# Substitutions in a minibinder against a peptidase M20 dimerisation domain-containing protein

The target was a peptidase M20 dimerisation domain-containing protein from the Terrabacteria group.

Target sequence: MPIAPDPVALLSRLIAIDSVNPELSPSGAGETAIADFCGDWLSSHGFEVHRLEKRPGRPSLVAIARGAGGGRSLMLNGHLDTVGLAGYDGEPLDPLLREGKMFGRGAFDMKSGVAAMMTAAVRATAQRRLRGDVILACVADEEHSSLGTEEVHRLLVGGGGDLLLQVA

Starting binder sequence: GIEIYESENFVVVDFDIHDLEKGEEVVVPLDDEDEDLTIIIKKDEDGEVSVSIYVDDDKLVKVSFQ

Here is the predicted structure of the unmutated complex.
């Protein structure tokens, strides 16, 4: 019997991984390390993981749990990058849980949302096979969010769409 | 904000839960004919954000942050 993933534990892991957007801070590490972690994590929980990297060092992931058919697919979309580490009061990459609150760079925007969508999707698909596919798009940044939707269309149906309108 | 987009084959939820206001609730029903899956995203009056997934009226998942 697998242990259901804990969203707080996952969030702690995500905060500890530097994903500073190099377009916001030129020395930023980019999203390779966090995308590698998320990809391994999702694959270990039964998701089919696809990596998208139009710009070197800026990978996004599309992870799919295939449904039984007969329903629309659900896509949950979130970005992996953070703003820079300079000026953070404390240790930005050392997750701190204090009085029920998690602290660290990106805890608020938006690694908490990423942890929530990953754990919710894994828990739901582990308990029941849904009709539609469940898709997680973990994108490098907001500029890359339409890329995940477009790639999902290609993977599932082979068609394009108004992807820019859906994410912008 | 939490944005919901529909296409022929997808319901897309932009998961910016950090933009919710206290008391705000977003309900995402996936199937019009058989209400199989419902996602409820909310922030309560204490600031706790939760994501709940229901299948056939059974709550399968609740994930919470504060």
């Amino acid at each position: 019997m697998p242990i259901a993933p804990d969203p707080v534990a996952l969030l702690s892991r995500l905060i500890a991984i530097d994903s500073v957007n190099p377009e916001l801070s030129p020395s930023g590490a980019g999203e390779t390390a966090i995308a590698d972690f998320c990809g391994d994590w999702l694959s270990s929980h039964g998701f089919e993981v696809h990596r998208l990297e139009k710009r070197p060092g800026r990978p996004s992931l599309v992870a799919i749990a295939r449904g039984a058919g007969g329903g629309r697919s659900l896509m949950l979309n979130g970005h992996l990058d953070t703003v820079g580490l300079a000026g953070y009061d404390g240790e930005p990459l050392d997750p701190l849980l204090r009085e029920g609150k998690m602290f660290g760079r990106g805890a608020f925007d938006m690694k908490s949302g990423v942890a929530a969508m990953m754990t919710a999707a894994v828990r739901a698909t582990a308990q029941r096979r849904l009709r539609g596919d469940v898709i997680l798009a973990c994108v490098a940044d907001e500029e890359h969010s339409s890329l995940g939707t477009e790639e999902v269309h290609r993977l599932l149906v082979g068609g394009g769409g108004d992807l820019l309108l859906q994410v912008a | 904000g939490i944005e919901i987009y529909e296409s022929e084959n997808f319901v897309v939820v932009d998961f910016d839960i950090h933009d919710l206001e206290k008391g705000e609730e977003v309900v995402v029903p996936l199937d019009d004919e058989d209400e199989d899956l419902t996602i409820i995203i909310k922030k309560d009056e204490d600031g706790e954000v939760s994501v709940s997934i229901y299948v056939d009226d059974d709550k399968l998942v609740k994930v919470s942050f504060q």

All structures and outcomes here are computed predictions, and none was checked by experiment.

## Round 1: Tyr10

Tyrosine in place of the binder's Phe10 made a poorer predicted binder. Phe10, on the second strand, had rested against the target's Ser73, Val152 and Leu156. The added hydroxyl may suit this largely nonpolar patch less well, but the variant could not be placed reliably, so the reason remained uncertain. The starting sequence stayed as the working design.

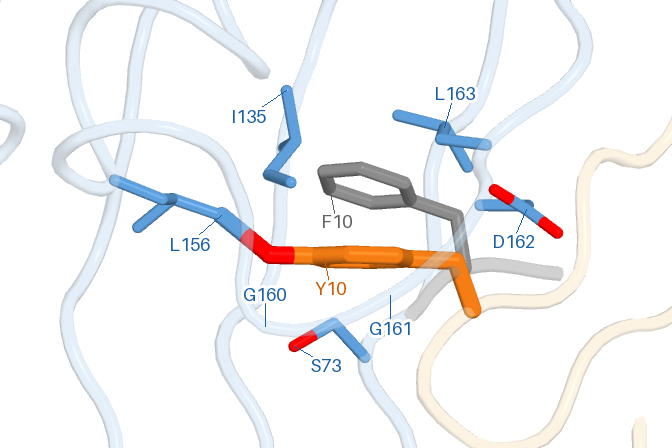
Tyrosine in place of Phe10 near the target's Ser73 and Leu156, with the old side chain gray, the new one orange and target residues blue. Here and below, any dashes link polar atoms that lie close in one sampled model; the description keeps to bonds found in a majority of the models.

## Round 2: Asp9, Met15 and Ile60

Aspartate in place of the binder's Asn9, methionine in place of Phe15 and isoleucine in place of Leu60 were together expected to enhance affinity. Asp9 kept the backbone hydrogen bond to the target's Ser73. Met15, in a loop, retained the target's Leu76, Met117 and backbone bond at Asn77, but gave up Gly113 and Ala116. Ile60 shifted its packing from the target's Gln127 and Arg128 to Ala124.

Flexible methionine may fit between the target's strand and helix more easily than a ring, although no substitution could be credited alone. All three entered the working design.

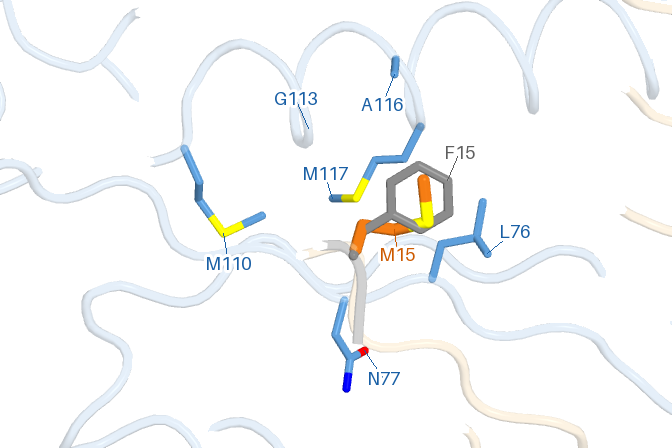
Methionine in place of Phe15, with the target's Leu76, Asn77, Gly113, Ala116 and Met117.

## Round 3: Arg17, Tyr18 and Glu62

Predicted affinity fell sharply with arginine in place of the binder's Ile17, tyrosine in place of His18 and glutamate in place of Lys62. Ile17 had lain against the target's Ser112 and Gly113, whereas arginine only grazed Glu142. Tyr18 lost histidine's contact with the target's Phe108 and its hydrogen bond to Asp109, and Glu62 lost the backbone bond to Arg123. Loosening the loop at 17 and 18 probably contributed, and the set was dropped.

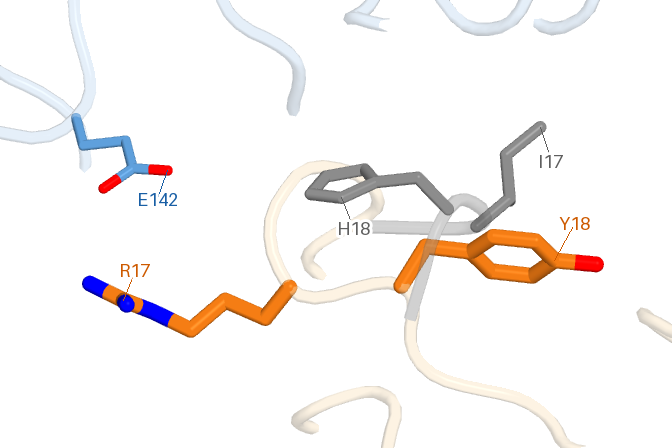
Arginine in place of Ile17 and tyrosine in place of His18 near the target's Glu142, with the old binder overlaid on the new pose.

## Round 4: Gln35

Glutamine in place of the binder's Glu35 gave a better predicted binder. The loop glutamate had made no lasting contact. Glutamine lay against the target's Leu130 and Arg131 and hydrogen-bonded to the backbone of Arg129 and Arg131, while the binder's Asp32 gained contacts with the target's Gly71 and Arg72. An amide can donate hydrogen bonds, as a carboxylate cannot, which plausibly helped it engage exposed backbone. Gln35 was carried forward.

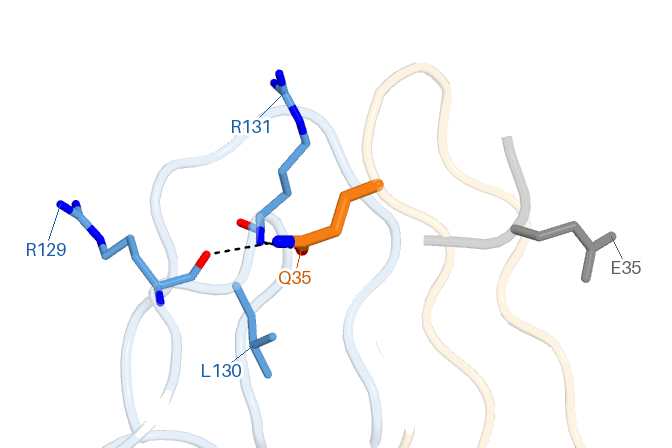
Glutamine in place of Glu35 beside the target's Arg129, Leu130 and Arg131, with the old binder overlaid on the new pose.

## Round 5: Gln14, Asn35 and Gln62

Glutamine in place of the binder's Asp14, asparagine in place of Gln35 and glutamine in place of Lys62 were expected to reduce affinity. Gln14 made fuller contact with the target's Asn77, and Gln62 preserved the backbone bond to Arg123. Asn35 still touched the target's Arg131 but lost Leu130 and the hydrogen bonds. Being one carbon shorter, it may have lacked the reach, though its effect was not isolated. None was kept.

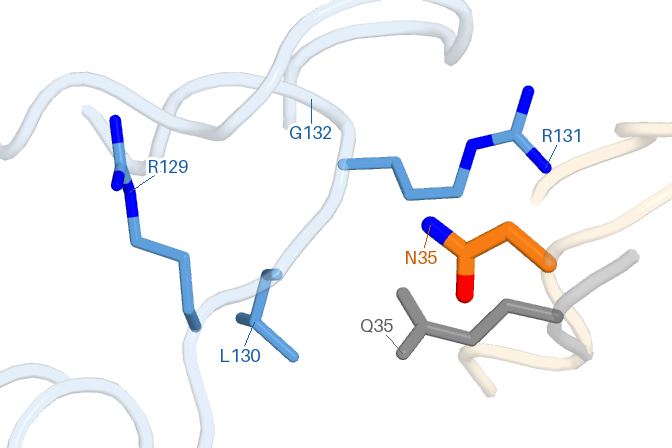
Asparagine in place of Gln35, with the target's Arg129, Leu130 and Arg131.

## Round 6: Lys3, Val39 and Pro63

A much poorer predicted binder came from lysine in place of the binder's Glu3, valine in place of Ile39 and proline in place of Val63. Position 3 stayed out of contact, and Val39 still met the target's Leu74. Val63, on the sixth strand, had nestled against the target's helical Pro7, Ala116, Thr119, Ala120 and Arg123. Proline lost them all, and the binder shifted. Because proline lacks a backbone NH and fits strands badly, it was the likeliest cause. The working design was unchanged.

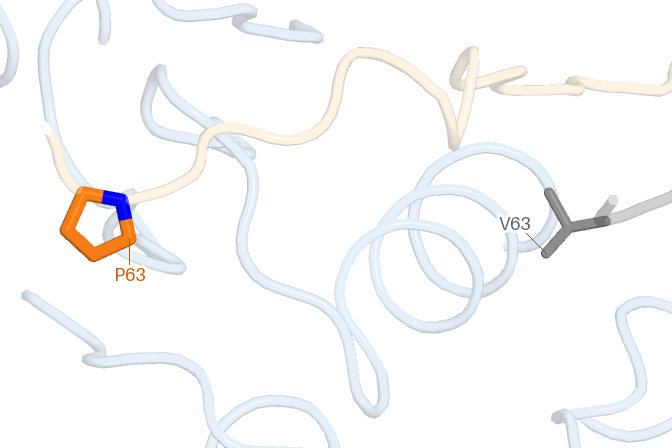
Proline in place of Val63, with the old binder overlaid on the new pose and no target residue near enough to draw.

## Round 7: Lys8, Arg62 and Gly65

Lysine in place of the binder's Glu8, arginine in place of Lys62 and glycine in place of Phe65 were expected to reduce affinity greatly. Positions 8 and 62 behaved much as before. Phe65, however, had covered the target's Pro7, Val8, Leu11, Ser112, Ala115 and Ala116, and glycine held none of them. Leaving this mostly hydrophobic patch bare probably explained much of the loss, and the substitutions were discarded.

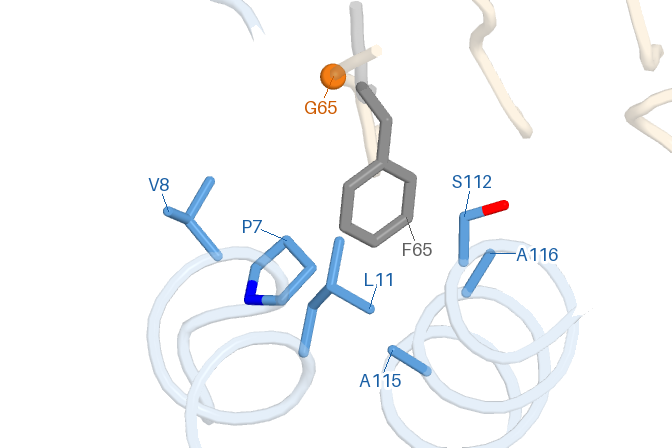
Glycine in place of Phe65, with the target's Pro7, Val8, Leu11, Ser112, Ala115 and Ala116.

## Round 8: Arg18

With arginine in place of the binder's His18, the design was a poorer predicted binder. Histidine had touched the target's Phe108, Asp109 and Met110, hydrogen-bonding to Asp109. Arginine formed a salt bridge there but lost Met110, and the binder's Asp16 came close to the like-charged Asp109. The new charge pair apparently did not repay the disturbed fit, so His18 stayed.

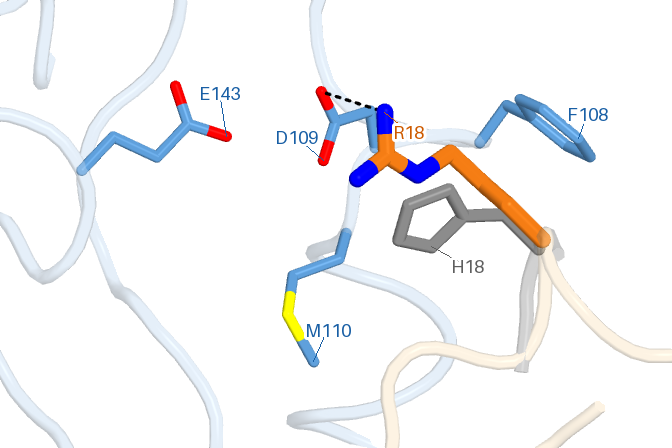
Arginine in place of His18, with the target's Phe108, Asp109 and Met110.

## Round 9: Ile65

Isoleucine in place of the binder's Phe65 was expected to enhance affinity. It kept the target's Pro7, Leu11 and Ser112 while giving up Val8, Ala115 and Ala116, so the contacts alone did not explain the gain. A branched side chain that favors strands may sit more comfortably here while still covering the hydrophobic patch. Ile65 joined the working design.

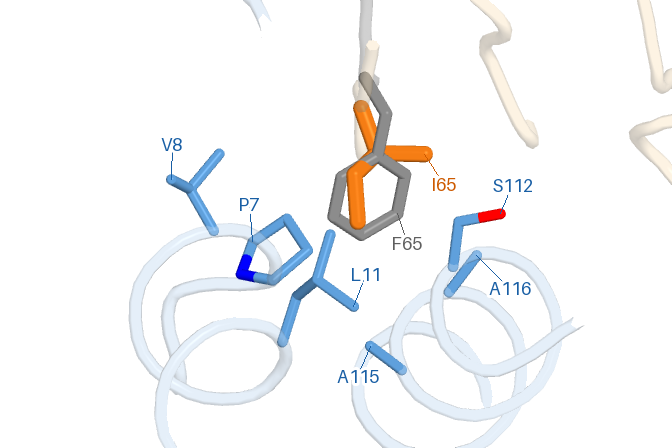
Isoleucine in place of Phe65, with the target's Pro7, Val8, Leu11, Ser112, Ala115 and Ala116.

## Round 10: Arg18

Arginine in place of the binder's His18, now alongside Ile65, lowered predicted affinity. It formed salt bridges with the target's Asp109 and Glu142, but again lost Met110. The binder's Asp16 again approached the target's Asp109, and the binder's Asp14 lost a hydrogen bond to the target's Asn77. The fit of the whole loop seemed to matter more than added charge pairs, and histidine was retained.

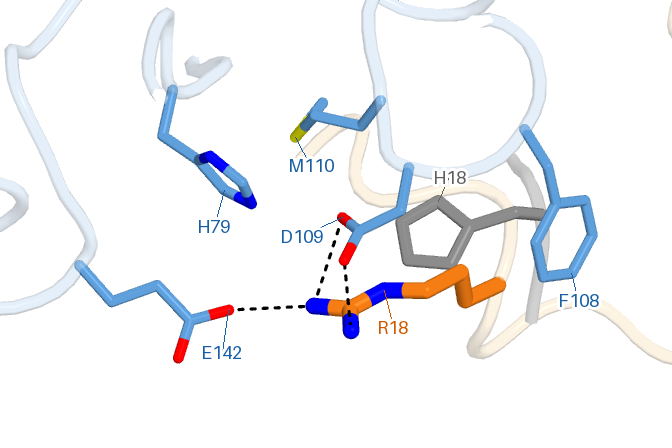
Arginine in place of His18, with the target's Phe108, Asp109, Met110 and Glu142.

## Round 11: Lys33

Lysine in place of the binder's Glu33 left predicted affinity about the same. Neither residue made steady contact from this loop position, which probably explained why reversing the charge mattered so little. The working design kept Glu33.

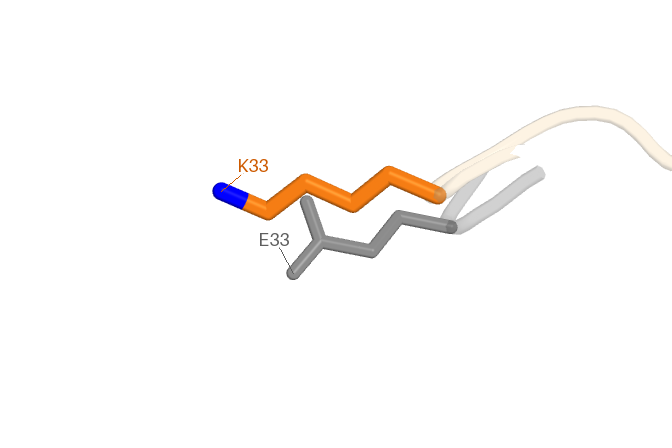
Lysine in place of Glu33, with no target residue near enough to draw.

## Round 12: Tyr10, Arg18 and Ile30

Combining tyrosine in place of the binder's Phe10, arginine in place of His18 and isoleucine in place of Leu30 produced a poorer predicted binder. Tyr10 kept the target's Ser73 and His153 but lost the nonpolar Leu156 and Leu165. Arg18 touched only Asp109, while Ile30 met the target's Arg72 and Leu74 as leucine had. The first two were the likelier causes, each having been unfavorable alone. All were set aside.

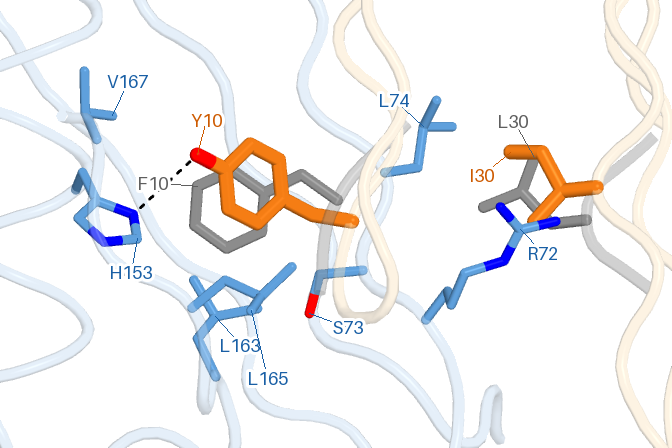
Tyrosine in place of Phe10 and isoleucine in place of Leu30, with the target's Arg72, Ser73, Leu74, His153 and Leu165.

## Round 13: Ser16

Serine in place of the binder's Asp16 was expected to reduce affinity. It removed a like-charge pairing with the target's Glu142 and gained contact with Asn77 and Gly78, including a backbone hydrogen bond. Its neighbors paid for this: Met15 lost the target's Leu76, and Ile17 lost Ser112 and Gly113. Aspartate may help hold the loop in a shape that lets them pack, and it was kept.

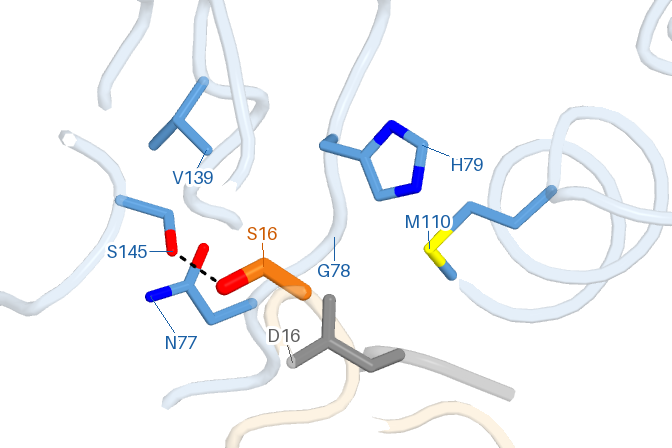
Serine in place of Asp16 near the target's Asn77 and Gly78, with the old binder overlaid on the new pose.

## Round 14: Tyr15

Tyrosine in place of the binder's Met15 made a far poorer predicted binder. Methionine had lain against the target's Leu76 and Met117, but the variant had no dependable pose to compare. Since phenylalanine had fitted here at the start, the hydroxyl, with its extra length and polarity, was a likelier problem than the ring. Met15 remained.

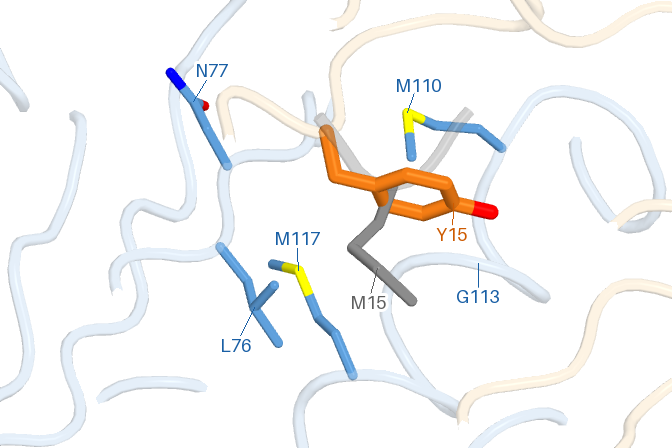
Tyrosine in place of Met15, with the target's Leu76, Asn77 and Met117.

## Round 15: Leu9

Predicted affinity declined with leucine in place of the binder's Asp9. Leucine kept the backbone bond to the target's Ser73 and added contacts with Val157 and Leu163, but the binder's Asp32 lost its hold on the target's Gly71 and Arg72. Aspartate and asparagine suit tight turns better than leucine does, which may have mattered in this short loop. Asp9 stayed.

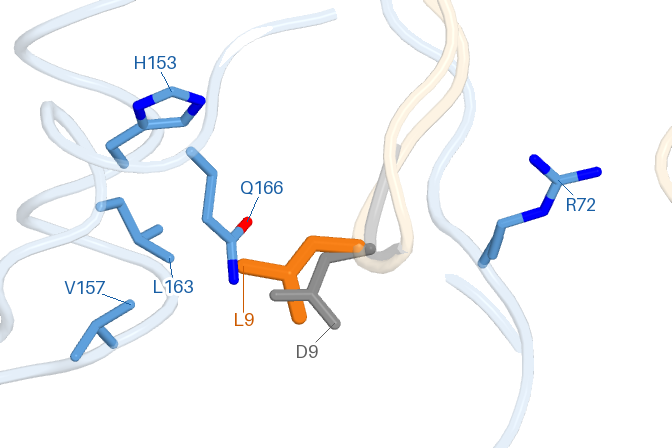
Leucine in place of Asp9, with the target's Arg72, Val157 and Leu163.

## Round 16: Tyr10, Phe17 and Arg18

Tyrosine in place of the binder's Phe10, phenylalanine in place of Ile17 and arginine in place of His18 were together expected to leave affinity essentially unchanged. Tyr10 again lost the target's Leu156 and Leu165, and Arg18 lost Met110 while forming a salt bridge to Asp109. Phe17 kept the target's Ser112 and Gly113 and also reached Ala116. That broader packing may have offset the other two, but Phe17 was never tried alone. The working design stood.

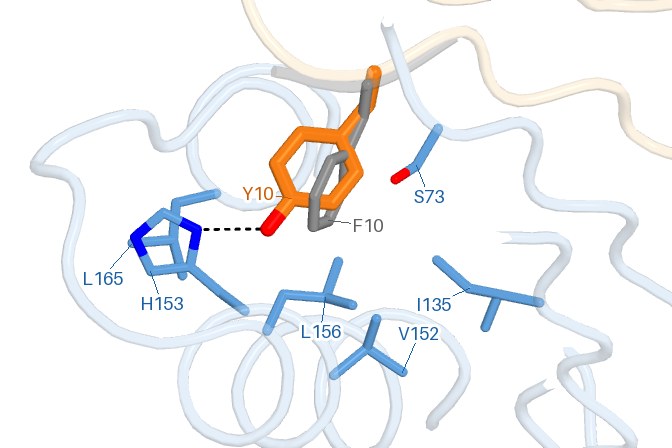
Tyrosine in place of Phe10, with the target's Ser73, His153, Leu156 and Leu165.

## Round 17: Ile6, Phe35 and Ala65

Isoleucine in place of the binder's Glu6, phenylalanine in place of Gln35 and alanine in place of Ile65 were expected to reduce affinity severely. Ile6 lost the salt bridge to the target's Arg72. Phe35 left the target's Leu130 and Arg131 for Arg72 and Leu74, and Ala65 left Pro7, Leu11 and Ser112 for Ala107. With several anchors gone and the pose shifted, the blame could not be divided. None was adopted.

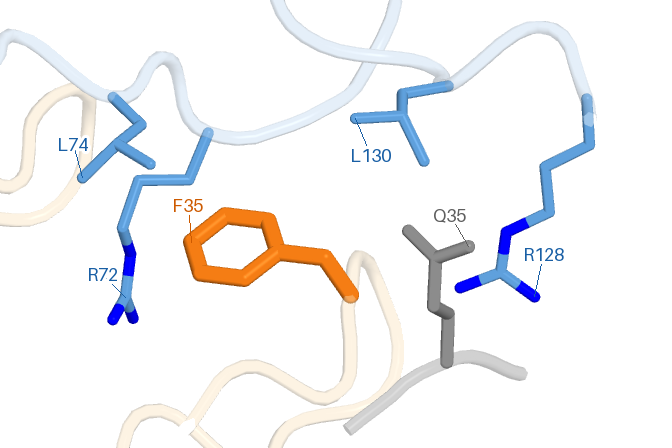
Phenylalanine in place of Gln35 among the target's Arg72, Leu74, Arg128 and Leu130, with the old binder overlaid on the new pose.

## The best design

The working design from round 9 was the best overall, carrying Asp9, Met15, Gln35, Ile60 and Ile65. It was a far better predicted binder than the start, with a confidently modelled interface.

Final binder sequence: GIEIYESEDFVVVDMDIHDLEKGEEVVVPLDDEDQDLTIIIKKDEDGEVSVSIYVDDDKIVKVSIQ

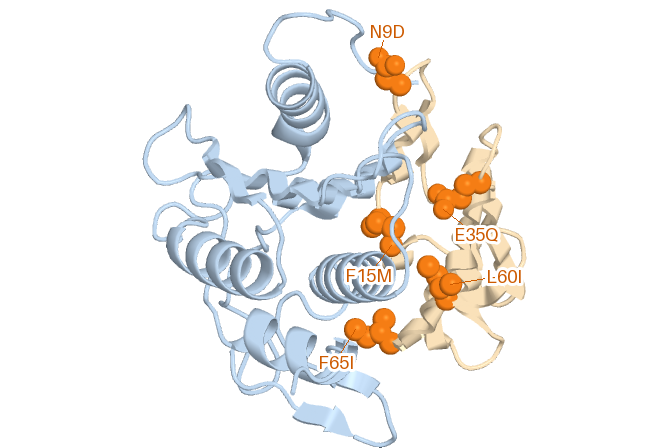
The final complex, with the target pale blue, the binder pale orange and side chains that differ from the start as orange spheres.

## What the predictions favor

The modelled interface rested on backbone pairing of binder residues 9 to 15 with the target's Ser73, Met75 and Asn77, and on nonpolar packing of binder positions 60, 61, 63 and 65 against target helices. The predictions favored hydrophobic strand residues there, notably valine at 63 and isoleucine at 65. They also favored phenylalanine at 10, methionine at 15, a nonpolar residue at 17 and histidine at 18, facing the target's Phe108 to Met110. Among polar binder positions, glutamine at 35 suited the target's backbone around Arg131, aspartate was preferred at 9 and 16, and Glu6 paired with the target's Arg72.

The predictions argued against tyrosine at binder position 15 and, less firmly, tyrosine at 10 and arginine at 18. Proline at 63 and very small residues at 65 also looked risky, though they were tried only in combination. A new salt bridge or contact was seldom worth disturbing the packing around it.